Designing a nanobody against a DUF59 domain-containing protein

The site on this DUF59 domain-containing protein posed a mixed chemical problem. Acidic residues and exposed backbone, which need polar partners when buried, lay beside prolines and other nonpolar side chains, and much of this surface was on loops. All structures and outcomes here were computed rather than measured, with every verdict on binding drawn from a predicted interface score.

Target sequence: MSTEEEIRNVLKQCYDPEIPVNIVDLGLVYGIEVKDKKVQVKMTLTAPGCPLAGFIVKDVEKKLKAIPGVDEADVQLVWDPPWSPDRMSDNAKKTLGFTR

Starting nanobody: QVQLQESGGGLVQPGSSLRLSCAASGFTSEYYADHWVRQAPGKGPEWVSIIISGNGNINYATSVKGRFSISRDNPSKTLYLQMNSLRPEDSAVYYCARLDFYRDSSGRWYMDKYRGQGTQVTVSS

The predicted pose of the binder on its target:
Amino acid sequence: MSTEEEIRNVLKQCYDPEIPVNIVDLGLVYGIEVKDKKVQVKMTLTAPGCPLAGFIVKDVEKKLKAIPGVDEADVQLVWDPPWSPDRMSDNAKKTLGFTR
Amino acid sequence: QVQLQESGGGLVQPGSSLRLSCAASGFTSEYYADHWVRQAPGKGPEWVSIIISGNGNINYATSVKGRFSISRDNPSKTLYLQMNSLRPEDSAVYYCARLDFYRDSSGRWYMDKYRGQGTQVTVSS
Repeated sequence: MSTEEEIRNVLKQCYDPEIPVNIVDLGLVYGIEVKDKKVQVKMTLTAPGCPLAGFIVKDVEKKLKAIPGVDEADVQLVWDPPWSPDRMSDNAKKTLGFTR
Repeated sequence: QVQLQESGGGLVQPGSSLRLSCAASGFTSEYYADHWVRQAPGKGPEWVSIIISGNGNINYATSVKGRFSISRDNPSKTLYLQMNSLRPEDSAVYYCARLDFYRDSSGRWYMDKYRGQGTQVTVSS
């Protein structure tokens, strides 16, 4: 049975192709729902109209479906609230060199 | 007006070296990260290497670590990628890219992304 924590750990393997930080540490994941064998992930991107949106969504769905016990994975892109660098984890901010 | 312009691509044999250059102009941010991204035909973009303005940290994708070296000459505002021991799977359009981070008067952070036009690297046996 997959937990939200197990889902987050898989999502940490998904990267923005232009920012070397995983989507969890970037603060792109707004919500995770697990019902039976279906996982729904609500997420955003660093900018609206990103030409890489399809690539990122496809990569996330592929990795989630690879989890034992997950039959369906659905990624919903949302734009409210808008993403900003303030949503990044402390680790991501340290990696990018603009906090302690 | 901000600009990133790559140069130095070409057609080379496996095992050869190339040095890519990226001239940056018009940028004023103190918080930025310069990086290289590559894209082969029919594949998604792949992050290659990054250098951070503040702490100087450098990272590489595992596929290029030990073969590629990123550097930056701050006076000339030029980013470099030294590519050694090139392989056919390194063939791609290489893009120079920058993440600019800004802080407003309320302390809120913003980010802009910039990318050059790309330079073609082809490694053919």

Numbering ran sequentially along each chain, not by an antibody scheme. In the starting model, the binder's His35, Lys113 and Arg115 engaged target Glu18, while its CDR3 loop covered target Ile19, Trp83, Pro85 and Phe98. Each candidate was made from and compared with the template, the best design so far. Below, substituted residues belong to the binder, and the residues they touch belong to the target.

The first candidate, W109Y+K113F, altered CDR3. Trp109 had lain against Pro85, Asp86 and Phe98, while Lys113 had formed a salt bridge with Glu18 and a hydrogen bond with Thr46. Predicted affinity fell sharply. The complex could not be modelled reliably, but phenylalanine can make neither of lysine's polar bonds, a plausible cost.

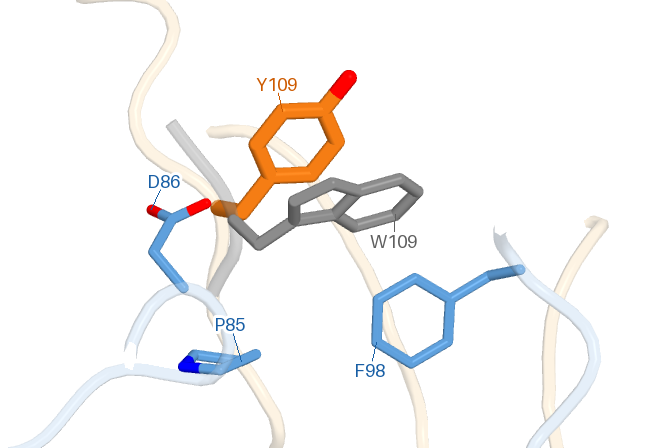
W109Y laid onto the template's pose, with the old side chain gray, the new one orange, and target Pro85, Asp86 and Phe98 blue. The close-ups each come from a single predicted structure, whose polar contacts are dashed; a bond that most other predictions lack is treated as absent in the text.

I50R+F101I replaced CDR2's Ile50, which rested on Pro20, and CDR3's Phe101, which met Pro85 and Phe98. This was a poorer predicted binder. Its placement was uncertain, though a charge beside proline and the loss of an aromatic ring were both possible causes.

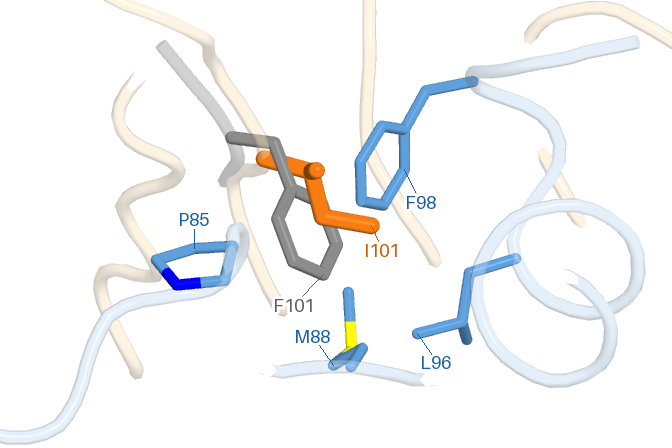
F101I laid onto the template's pose, near target Pro85, Met88, Leu96 and Phe98.

Y31H+M111L changed CDR1's Tyr31, which grazed Gly97, and CDR3's Met111, which spanned Ile19, Thr46, Trp83 and Pro85. Predicted affinity was about the same, and the template stayed. His31 found no lasting partner, while Leu111 kept Ile19 and Trp83. New packing by the binder's His35 and Lys113 may have offset the lost contacts.

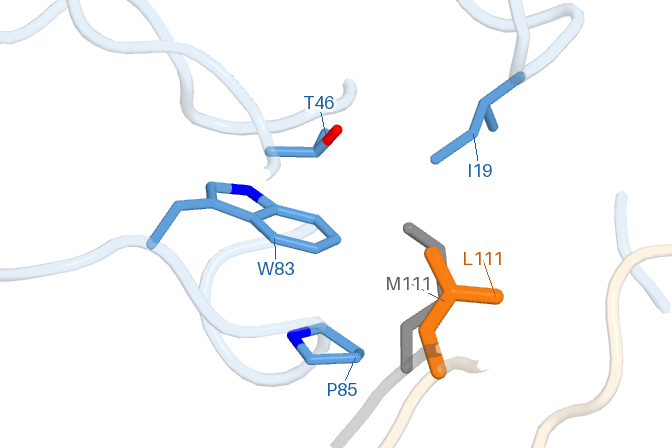
M111L with target Ile19, Thr46, Trp83 and Pro85.

F101L+Y110F exchanged the ring on Pro85 and Phe98, along with a CDR3 tyrosine that only brushed Pro85. The pair was expected to hurt. No dependable arrangement emerged, so contacts could not explain the result.

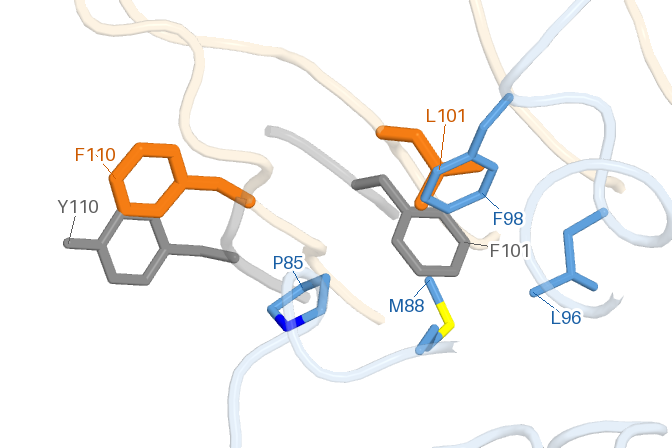
F101L+Y110F with target Pro85, Met88, Leu96 and Phe98.

G54Q+Y102W enlarged Gly54 in CDR2 and Tyr102 in CDR3, neither of which had a consistent partner. Predicted affinity rose, and this became the template. Gln54 reached Gly97, perhaps extending the interface edge. Trp102 still had no stable contact, although an indirect effect on its loop remained possible.

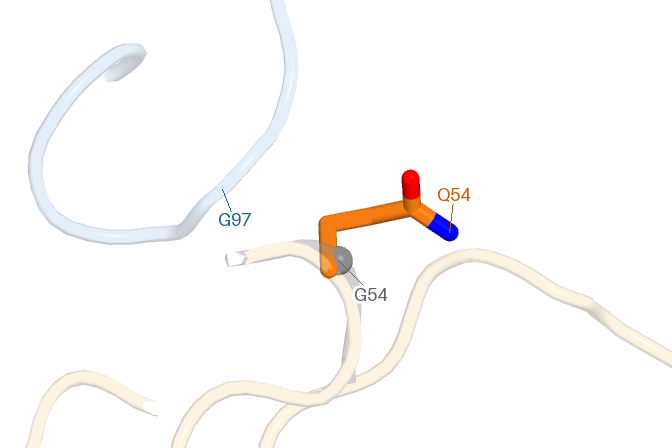
G54Q with target Gly97.

Y31I+I52A came next, at a point when Tyr31 lay on Phe98 and CDR2's Ile52 on Leu96. The candidate was superior by the score and was carried forward. Ile31 kept Phe98, while Ala52 only skimmed Thr95, Leu96 and Gly97. The binder's Ala33 and Leu99 now reached Leu96, and Phe101 reached Met88, although Gln54 lost Gly97 and Trp109 lost Asp86. Less bulk at position 52 probably let Leu96 settle against other binder residues.

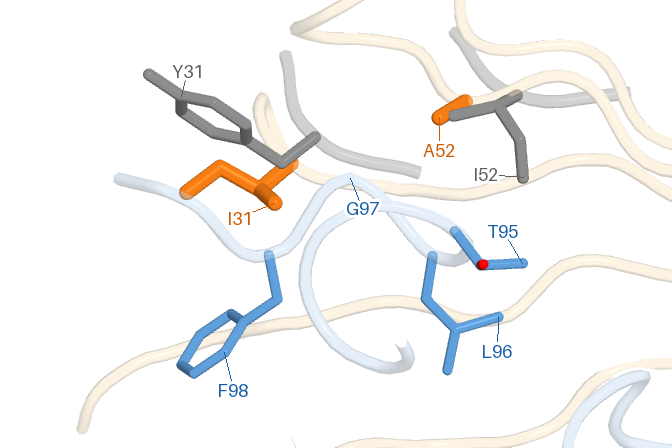
Y31I+I52A with target Thr95, Leu96, Gly97 and Phe98.

I31L+M111V changed Ile31, on Phe98, and Met111, then on Ile19, Thr46 and Trp83. Predicted affinity fell. Leu31 retained Phe98, but Val111 missed Ile19, and the binder's Ala33 and Leu99 let go of Leu96. Valine may have been too short, or branched too near the backbone, to stand in for methionine.

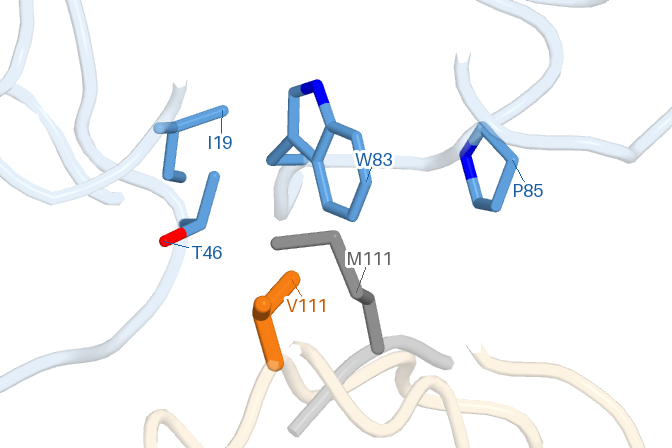
M111V with target Ile19, Thr46, Trp83 and Pro85.

In Y32R+F101L, the outgoing CDR1 tyrosine had made glancing contact with Leu96, while Phe101 had touched Pro85, Met88, Leu96 and Phe98. The result was inferior by the score. Arg32 remained peripheral. Leu101 gained Trp83 but lost Met88 and Leu96, suggesting that it could not span this nonpolar patch as the ring had.

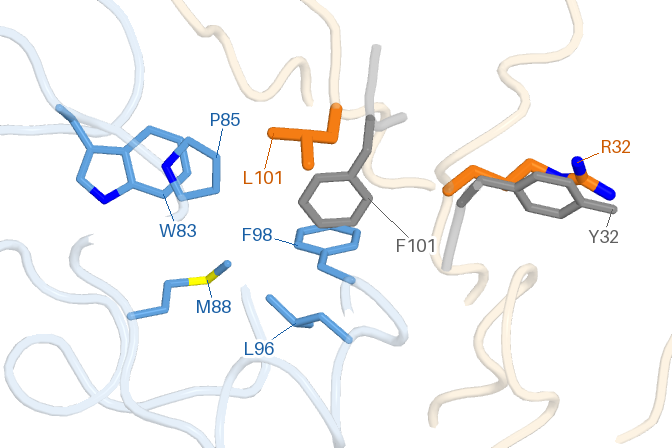
Y32R+F101L with target Trp83, Pro85, Met88, Leu96 and Phe98.

A52I+W102Y restored two starting residues, replacing an alanine lightly touching Thr95 through Gly97 and a tryptophan with no regular partner. Predicted affinity fell steeply. Ile52 regained Leu96, while the binder's Ala33 and Leu99 lost it and Asn55 lost a hydrogen bond to the Lys94 backbone. This supported the idea that bulk at 52 obstructed neighboring contacts, though position 102 could also have contributed.

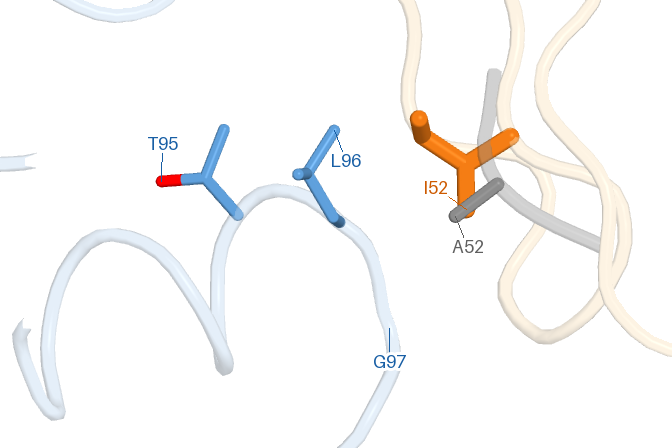
A52I with target Thr95, Leu96 and Gly97.

A52V+R108K enlarged the same alanine more modestly and replaced CDR3's Arg108, which leaned on Pro82. It gave a poorer predicted binder. Val52 took up Leu96, again apparently at the expense of the binder's Ala33 and Leu99. Lys108 left Pro82 and only brushed Ser84 and Asp86, so either substitution could have been responsible.

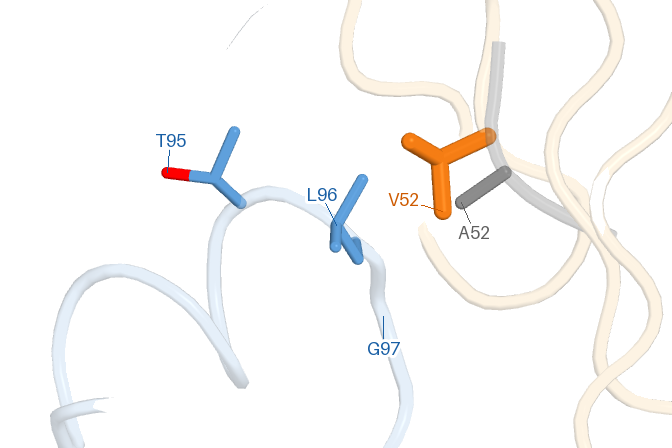
A52V with target Thr95, Leu96 and Gly97.

I31Y+F101R changed two residues touching Phe98, of which Phe101 also covered Pro85, Met88 and Leu96. The combination was expected to hurt considerably. Tyr31 made only faint contact with Gly97 and Phe98. Arg101 lay against Phe98 and hydrogen-bonded to its backbone but abandoned the other partners, probably because a charged group suited that oily patch badly.

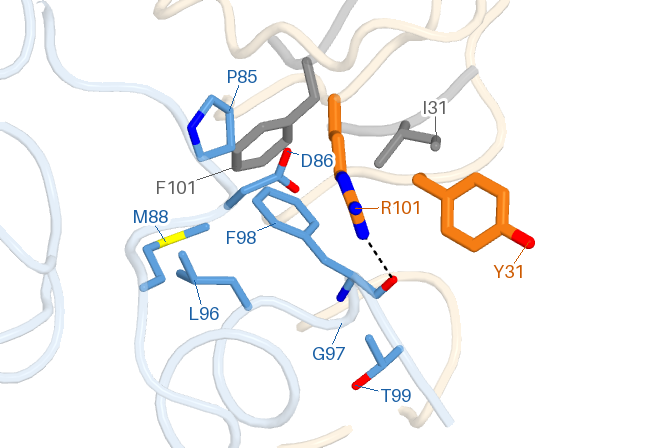
I31Y+F101R with target Pro85, Met88, Leu96, Gly97 and Phe98.

F101V+Y110M removed the same ring, together with the tyrosine at the fringe of Pro85. Predicted affinity fell. Met110 stayed marginal, and Val101 reached only Phe98, apparently too small for the space. The binder's Lys113 also lost a salt bridge with Asp16.

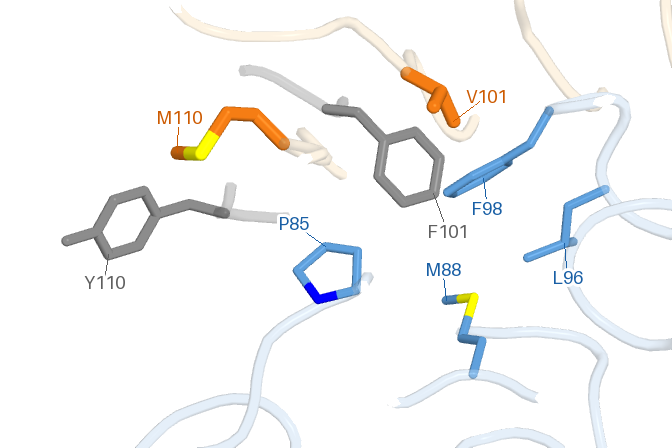
F101V+Y110M with target Pro85, Met88, Leu96 and Phe98.

A52S+K113H added a hydroxyl beside Leu96 and replaced a lysine that paired with Asp16 and Glu18 and lay along Ile19. This candidate was inferior by the score. Ser52 just grazed Leu96 and Gly97, while His113 touched Glu18 without either salt bridge. Histidine, shorter and mostly uncharged at neutral pH, was likely a poor match for the acids.

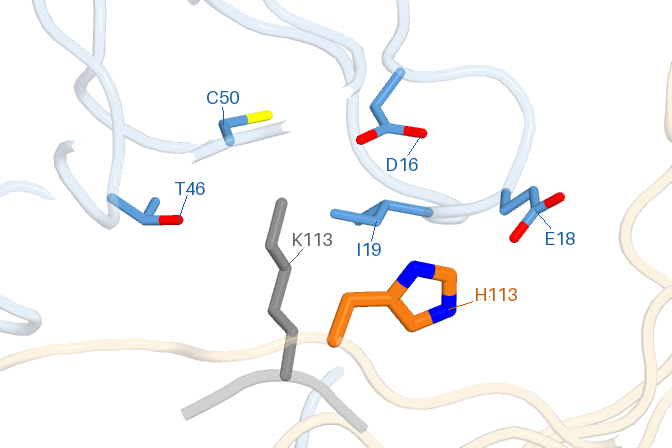
K113H with target Asp16, Glu18, Ile19, Thr46 and Cys50.

I31Y+D112Y replaced Ile31, on Phe98, and CDR3's Asp112, which had no persistent contact. The candidate was a better predicted binder and became the template. Tyr31 stretched across Phe98, Thr99 and Arg100, Tyr112 met Ala47, and the binder's framework residues Val37, Pro45 and Trp47 closed on Glu18. Broader packing and one less negative charge facing an acidic site may both have helped. Tyr31 had touched less in earlier designs, so its value probably depended on its surroundings.

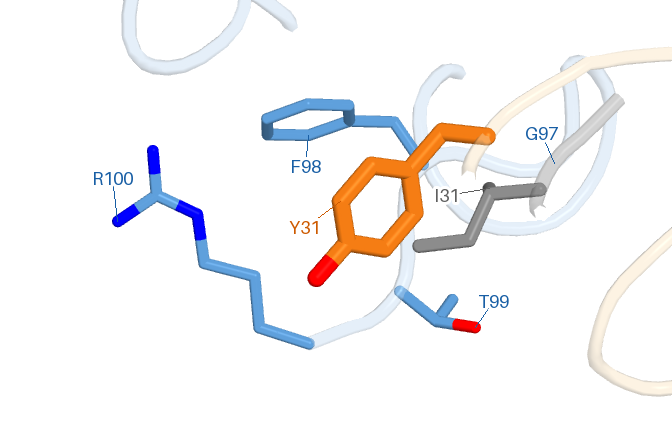
I31Y with target Gly97, Phe98, Thr99 and Arg100.

W109L+K113H exchanged the tryptophan on Pro85 and Phe98 and the lysine bridging Asp16 and Glu18. Predicted affinity fell a long way. Leu109 kept both partners and added Asp86, whereas His113 merely rested on Glu18. The missing charge pairs were the likelier cause, despite a new one between binder Arg103 and target Asp86.

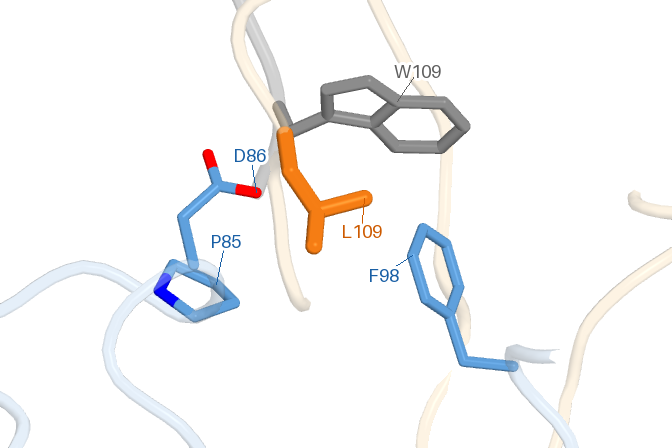
W109L with target Pro85, Asp86 and Phe98, the old binder laid onto the new pose.

R108S+Y112F shortened the arginine on Pro82 and took the hydroxyl from the tyrosine on Ala47. It proved far inferior by the score. Ser108 scarcely reached Asp86, Phe112 held no stable contact, and the binder's Val37 and Pro45 withdrew from Glu18. One or both original residues may have helped seat the wider interface.

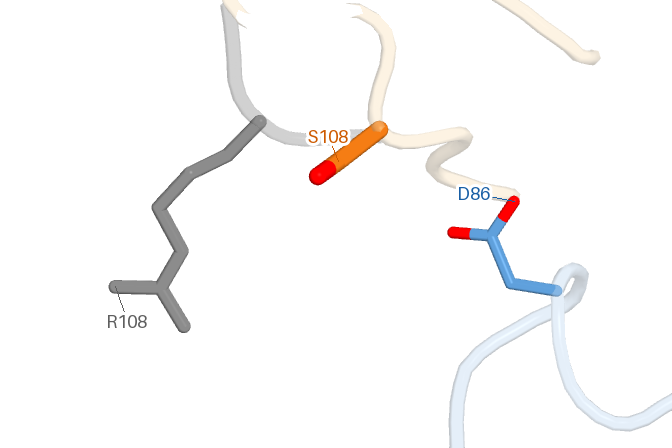
R108S with target Asp86, the old binder laid onto the new pose.

F101L+Y112F combined that change beside Ala47 with replacement of Phe101, by then touching Trp83, Pro85, Met88, Leu96 and Phe98. This was a much poorer predicted binder. Phe112 kept Ala47, but Leu101 again missed Met88 and Leu96. An underfilled patch was a likely reason, although the absent hydroxyl could also have mattered.

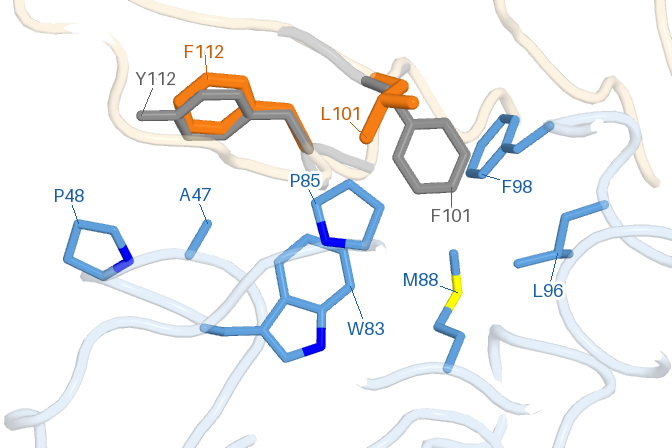
F101L+Y112F with target Ala47, Pro48, Trp83, Pro85, Met88, Leu96 and Phe98.

I50V+M111I altered Ile50, on Pro20, and Met111, which touched Thr46 and Trp83 and hydrogen-bonded to Thr46 through its backbone. These conservative changes were expected to hurt greatly. Both new side chains kept those partners, but the hydrogen bonds disappeared. Isoleucine, like valine, branches next to the main chain and may have disturbed its alignment at 111.

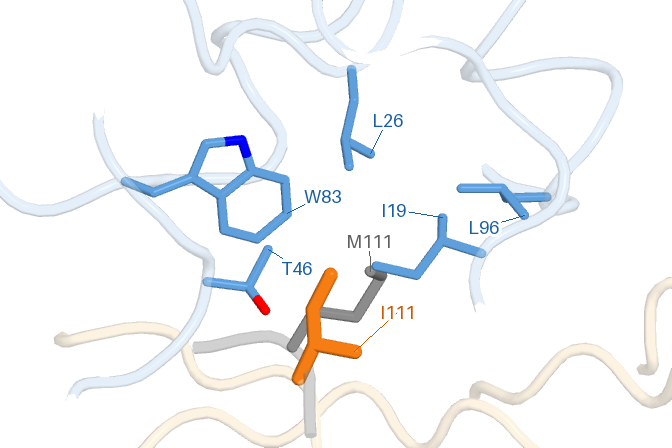
M111I with target Ile19, Leu26, Thr46, Trp83 and Leu96.

Y112E+K113H replaced the tyrosine on Ala47 and the lysine paired with Asp16 and Glu18. Predicted affinity fell. Glu112 found no regular partner, and His113 touched Glu18 and Ile19 without salt bridges. Making this stretch more negative probably worked against the target's acidic loop.

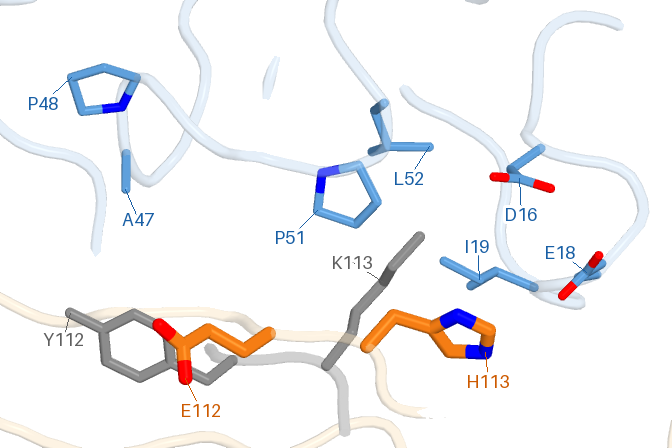
Y112E+K113H with target Asp16, Glu18, Ile19, Ala47 and Pro48.

The best design overall was the template produced by I31Y+D112Y. With position 31 back to tyrosine, it differed from the start by I52A+G54Q+Y102W+D112Y. It was a far better predicted binder than the starting nanobody, with an interface modelled at moderate confidence.

Final sequence: QVQLQESGGGLVQPGSSLRLSCAASGFTSEYYADHWVRQAPGKGPEWVSIIASQNGNINYATSVKGRFSISRDNPSKTLYLQMNSLRPEDSAVYYCARLDFWRDSSGRWYMYKYRGQGTQVTVSS

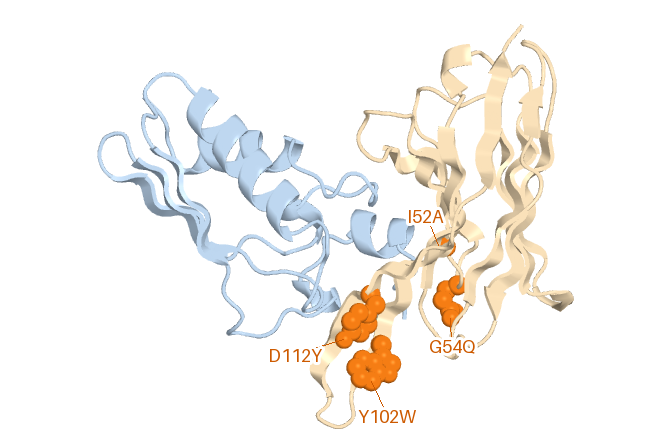
The whole final complex, with the target pale blue, the binder pale orange, and side chains that differ from the start as orange spheres.

For this target, the predictions favored a binder with a nonpolar anchor and a charged one. Phe101 covered the target patch of Trp83, Pro85, Met88, Leu96 and Phe98, assisted by Trp109. Lys113 paired with target Asp16 and Glu18, with His35 and Arg115 also engaging Glu18. Around these anchors, the preferred binder had a small alanine at 52, a flexible methionine at 111 against target Thr46, arginine at 108, and tyrosines at 31 and 112. Leucine at 111 was tolerated in the starting design.

The predictions disfavored aliphatic or charged replacements at 101, loss of the positive charge at 113, valine or isoleucine at 52 or 111, and acidic residues at 112. Because substitutions always came in pairs, these preferences remained inferences, firmest where they recurred with different partners, as at 101 and 113.